User: The target is a ribonuclease inhibitor-like protein from Megalobrama amblycephala.

Target sequence: MSFNDLQDSGVKLLSDGLKSPNCQLEKLRLCGCKVTDIGCGYLASALRSNPSHLRELDLRGNNLGESGVKMLSDLLNDPNCTLNKFMYVEQ

Starting minibinder: MEELLEFLLLNGPPEEAFELFVIAAASQEEDEDEDFEKLKKRTKKKWEKPFKKIAKKVEKLKASQ

Modelled complex:
Amino acid sequence: MSFNDLQDSGVKLLSDGLKSPNCQLEKLRLCGCKVTDIGCGYLASALRSNPSHLRELDLRGNNLGESGVKMLSDLLNDPNCTLNKFMYVEQ
Amino acid sequence: MEELLEFLLLNGPPEEAFELFVIAAASQEEDEDEDFEKLKKRTKKKWEKPFKKIAKKVEKLKASQ
């Protein structure tokens, strides 16, 4: 059992950090972090609003829902977004 | 990376800031075959001392505002 519920509120704080022009994260693994479609919204907004260095996002082991998956998958087709790998399905 | 930790400490509770930072820092490791929970624990040990230094720095910044 997870004692650290950094779910969507934790994802929001981290997403705000990604917006910083000094943030050079290229990969982010949030596997099994209880991220929902709400957290996906925060991540999608961060990746669209500033040029980001993030290329890979791993959200396997979360319950993102169809809405969460769509929000982040659409970024793979966005020419202004650096994201080129989004993992959400266990093998 | 230290700049991300400073940001998180300025904008969130210290415990949450460090946990989020450890997740971010461990995510940068090239060995993706290693168990991520093990990577997080090793990363947490690596950054415990730098965390103390940066937390003091951020505390001073908050006091000057």
């Amino acid at each position: 059992m997870s004692f650290n519920d950094l779910q969507d509120s934790g994802v929001k704080l981290l997403s705000d950090g990604l917006k910083s022009p000094n943030c050079q994260l290229e990969k982010l693994r949030l596997c099994g972090c209880k991220v929902t479609d709400i957290g996906c919204g925060y991540l999608a907004s961060a990746l669209r609003s500033n040029p980001s260095h993030l290329r890979e996002l791993d959200l396997r082991g979360n319950n993102l829902g169809e809405s969460g998956v769509k929000m982040l998958s659409d970024l793979l087709n966005d020419p202004n977004c650096t994201l080129n790998k989004f993992m959400y399905v266990e093998q | 990376m230290e700049e991300l930790l400073e940001f998180l400490l300025l904008n969130g509770p210290p415990e949450e800031a460090f946990e989020l930072f450890v997740i971010a820092a461990a995510s940068q490791e090239e060995d993706e075959d290693e168990d991520f929970e093990k990577l997080k624990k090793r990363t947490k040990k690596k950054w415990e001392k730098p965390f103390k230094k940066i937390a003091k720095k951020v505390e001073k910044l908050k006091a000057s505002q």

Reply: All structures and binding outcomes here are computed predictions, not measurements.

User: What happens with the binder edits I to V at position 23 and E to M at position 32?

Reply: Predicted affinity decreases sharply. In helix 2, I23 only grazes target R29 and L30, while the loop residue E32 forms a salt bridge with target K27. Methionine cannot keep that charge pairing, but the candidate has no reliable pose, and the two edits cannot be separated. The starting design remains the incumbent.

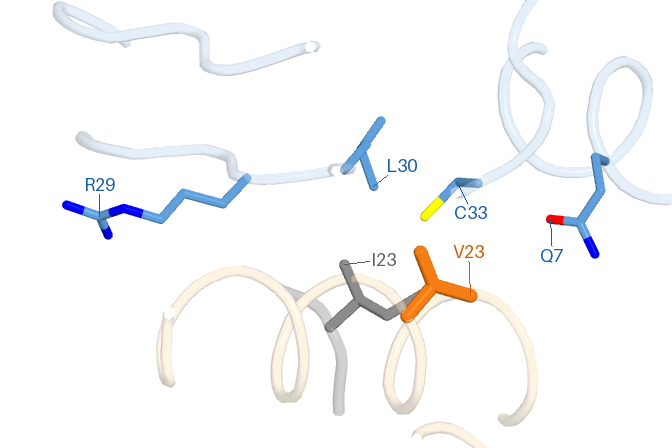
I to V at position 23 near target R29 and L30, with the old side chain gray, the new one orange and target residues blue. In every panel, a dashed line is a polar contact in that particular model; the description keeps to bonds found in a majority of the models.

User: What about E to W at position 3?

Reply: Predicted binding is improved. In helix 1, E3 rests against target N22, whereas W3 spreads across S20, N22 and C23. The broad indole ring probably covers this loop better, even though binder L4 loses contact with target G17. This candidate becomes the incumbent.

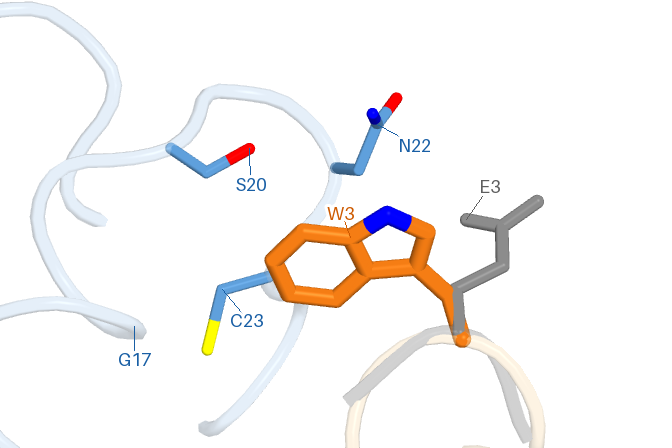
E to W at position 3, with target S20, N22 and C23.

User: And E to L at position 16?

Reply: Predicted binding is essentially unchanged. This helix 2 side chain moves from target M1 to G10 and L13, and binder E19 gains contact with target F3. Leucine looks suited to that nonpolar surface, yet brings no net benefit, so the incumbent stays.

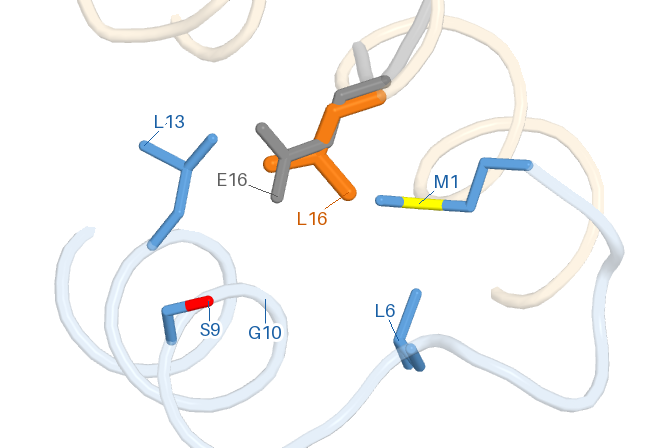
E to L at position 16, with target M1, G10 and L13.

User: How about W to E at position 3 with E to T at position 16?

Reply: The candidate is inferior by the score. E3 hydrogen-bonds to target N22 but gives up S20 and C23, and T16 only brushes target M1 and L13. Losing the ring plausibly hurts, given its earlier benefit, though threonine may contribute. The incumbent keeps W3 and E16.

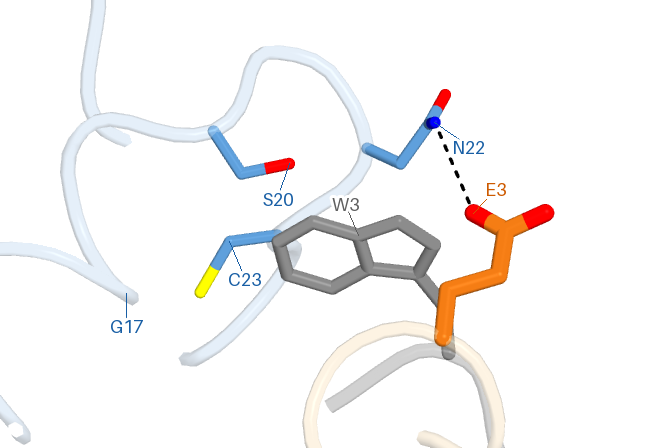
W to E at position 3, with target S20, N22 and C23.

User: What does K to T at position 40 do?

Reply: It greatly reduces predicted binding. Neither side chain at this helix 3 position touches the target consistently, so the contacts do not explain the loss. Threonine's branching may suit the helix poorly. K40 stays.

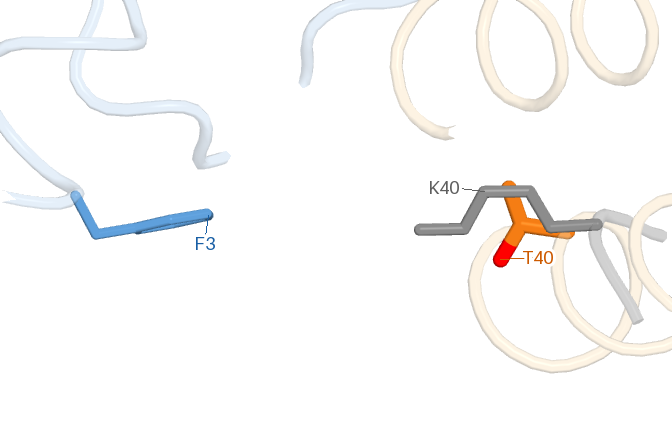
K to T at position 40, with target F3.

User: And E to K at position 19 with I to V at position 23?

Reply: Predicted affinity increases. In helix 2, E19 hardly reaches target M1, but K19 lies along M1, S2, F3 and L6 and hydrogen-bonds to the S2 backbone. Lysine offers both a long nonpolar stem and a donor at its tip. V23 keeps the contact I23 now makes with target F3 and adds L6.

Binder F18 also meets target M1, V22 meets F3, and K40 hydrogen-bonds to N4. The pair appears to engage the target's N-terminal loop better, though neither edit can be credited alone. Both enter the incumbent.

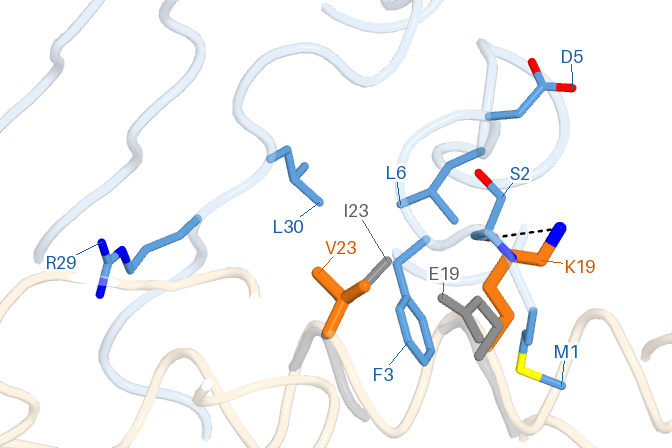
E to K at position 19 and I to V at position 23, with target M1, S2, F3 and L6.

User: What about E to L at position 16 with E to F at position 30?

Reply: This candidate is superior by the score. E16 only skims target S9 and G10, while L16 settles against G10 and L13. In the binder's loop, slight contact between E30 and target K27 gives way to F30 against R29, where an aromatic ring can suit arginine's flat, charged end. Binder L20 gains target L14, while V23 loses L6.

L16 alone was neutral earlier, which hints at F30, but the background differed. Both edits are carried forward.

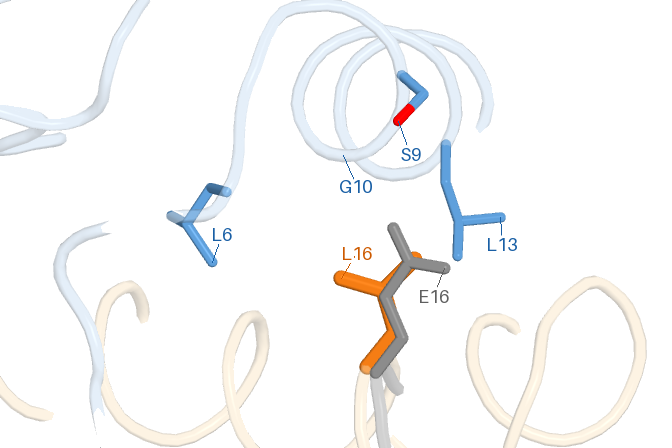
E to L at position 16, with target L6, S9, G10 and L13.

User: How does K to I at position 44 fare?

Reply: Predicted binding is reduced. From helix 3, K44 reaches target M1 and F3, but the shorter I44 reaches only F3. Binder F18 also loses target M1, and K40 loses its current contact with F3. Lysine's length may help hold this cluster together, so the incumbent retains it.

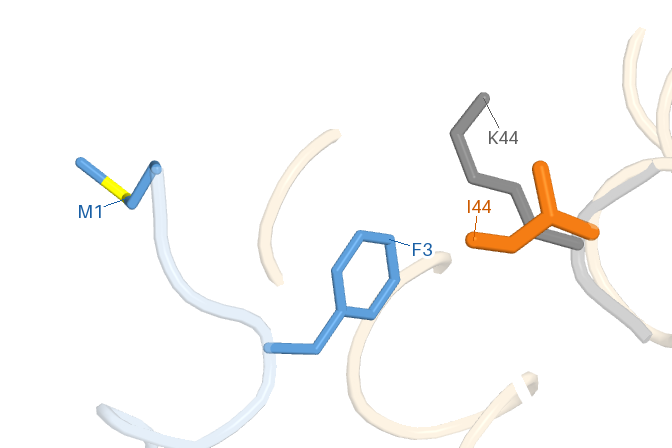
K to I at position 44, with target M1 and F3.

User: And E to I at position 6 with A to L at position 55?

Reply: Predicted affinity holds about level. These positions, in helices 1 and 3, make no lasting target contact before or after, so the greasier side chains have no target surface to cover. Binder L4 trades target L25 for L14, and K19 loses F3. Neither edit is kept.

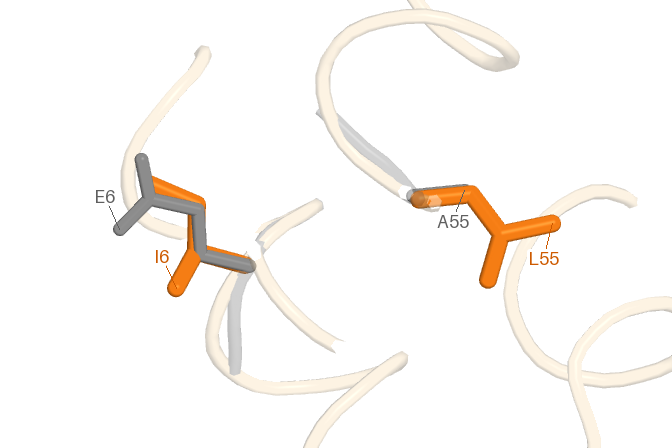
E to I at position 6 and A to L at position 55, with no target residue close enough to draw.

User: What about A to R at position 24?

Reply: Predicted affinity decreases steeply. A24, in helix 2, sits against target L25, and with arginine no dependable pose emerges. A long, charged side chain probably cannot fit this nonpolar spot. The incumbent stands.

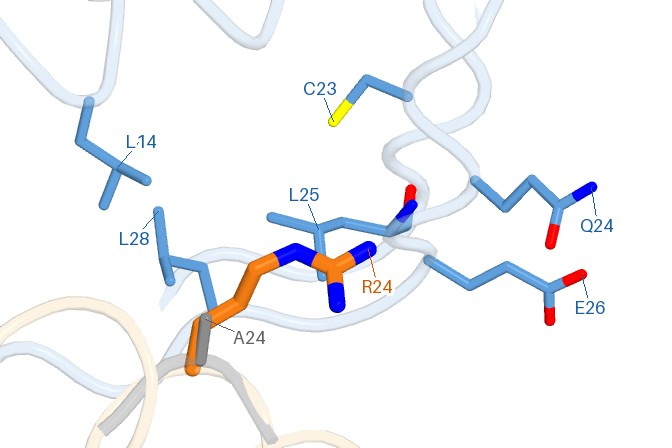
A to R at position 24, laid onto the earlier design's pose, with target L14, L25 and L28.

User: And E to D at position 37?

Reply: Predicted binding is much the same. E37, in helix 3, just brushes target N4, and the shorter D37 has no persistent contact. That touch seems dispensable, but the edit gains nothing and is dropped.

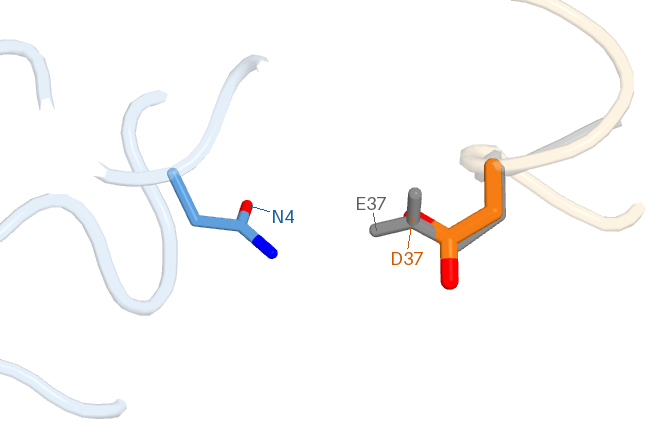
E to D at position 37, with target N4.

User: What if E to D at position 37 accompanies K to I at position 44?

Reply: The pair is inferior by the score. D37 again loses the faint touch on target N4, and I44 keeps F3 but loses M1. The single edits point to isoleucine as the likely cause. The incumbent is unchanged.

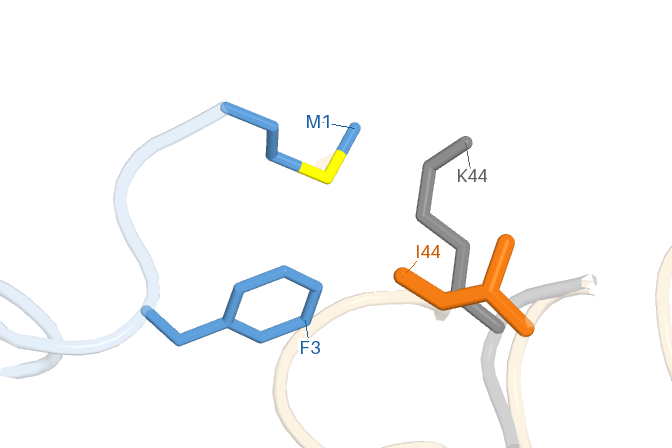
K to I at position 44, with target M1 and F3.

User: How about S to G at position 27 with F to M at position 36?

Reply: Predicted binding is heavily reduced. S27, in helix 2, contacts target L28 and hydrogen-bonds to the R29 backbone, while F36, in helix 3, leans on R29. The edits remove a hydroxyl and an aromatic ring beside this strand, and glycine may loosen the helix. No trustworthy pose results, and either edit could be responsible. Both are rejected.

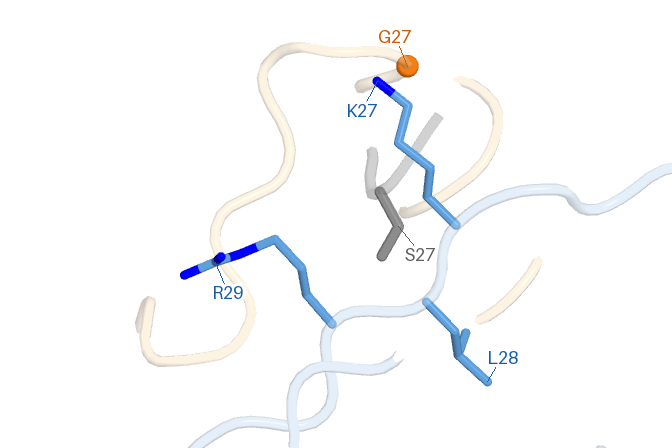
S to G at position 27, laid onto the earlier design's pose, with target K27, L28 and R29.

User: What does A to I at position 24 do?

Reply: Predicted affinity decreases. I24 touches target L14 and L28 as well as alanine's partner L25, and binder K19 gains target L6, so lost contacts do not explain it. Together with the arginine result, this suggests that there is little room here, even for a nonpolar side chain. A24 stays.

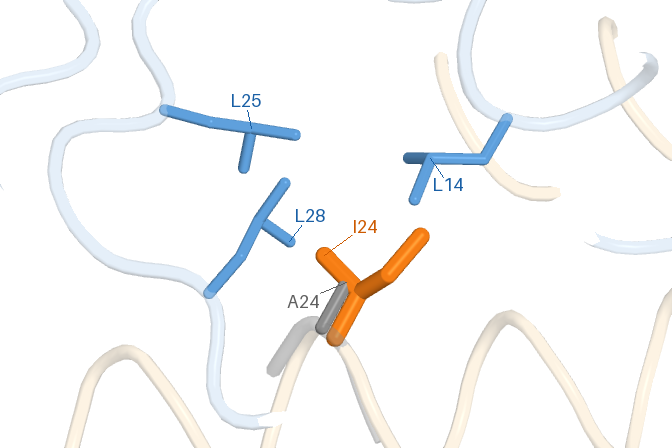
A to I at position 24, with target L14, L25 and L28.

User: And E to I at position 6 with E to D at position 37?

Reply: Predicted binding is effectively unchanged. Binder position 6 remains off the interface, and D37 gives up the marginal touch on target N4. Binder K19 stops packing against target S2 and F3, without evident cost. The incumbent remains.

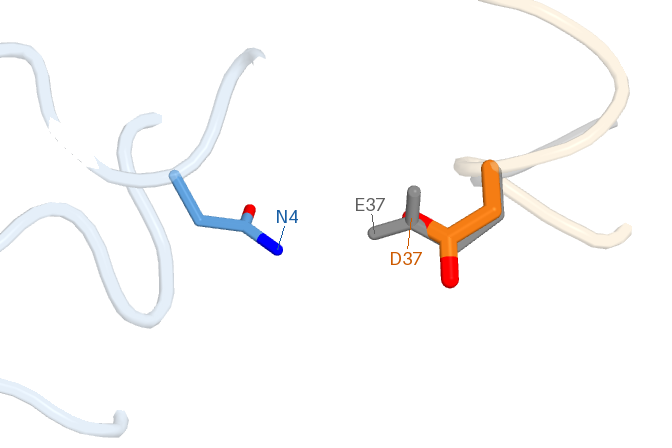
E to D at position 37, with target N4.

User: What about L to F at position 16 with V to L at position 23?

Reply: This candidate is inferior by the score. F16 adds target L6 to leucine's partners G10 and L13, while position 23 switches from target F3 to L6. Binder F18 loses target M1, and K19 loses both its packing and its hydrogen bond with S2. The larger side chains may crowd L6 and displace the target's N-terminal loop, but their effects are not separated. The incumbent keeps L16 and V23.

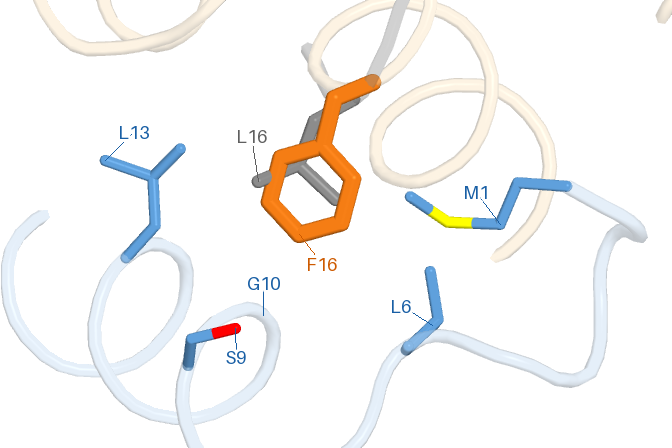
L to F at position 16, with target L6, G10 and L13.

User: Which design is best overall, and what does this target want?

Reply: The best is the incumbent carrying W3, L16, K19, V23 and F30. It is far superior to the start by the score, with a confidently predicted interface.

Final sequence: MEWLLEFLLLNGPPELAFKLFVVAAASQEFDEDEDFEKLKKRTKKKWEKPFKKIAKKVEKLKASQ

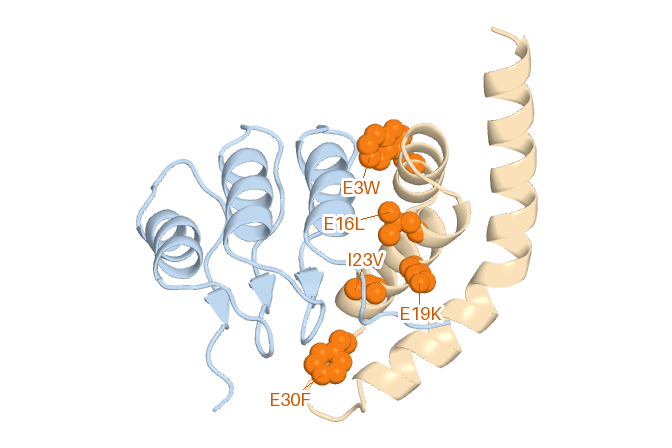
The whole final complex, with the target pale blue, the binder pale orange and side chains that differ from the start as orange spheres.

The predictions favor a broad aromatic at binder position 3, over target S20, N22 and C23, and moderately sized nonpolar residues at 16 and 20, against target G10 and L13. At the target's N-terminal loop, they favor binder K19 paired with V23, supported by F18, V22 and the long lysines at 40 and 44. Along the target's K27 to R29 strand, the best design keeps hydrogen bonds from binder S27 and Q28 to the backbone, with F30 and F36 against R29. Binder position 24, facing target L25, does best small.

They disfavor bulk at binder position 24, enlarging 16 and 23 together, shorter branched residues at 40 or 44, and replacing S27 and F36 together. Keeping binder E32 is prudent, though its role is not isolated. The edits tried at 6, 37 and 55 bring no predicted gain, and extra contacts alone do not guarantee one.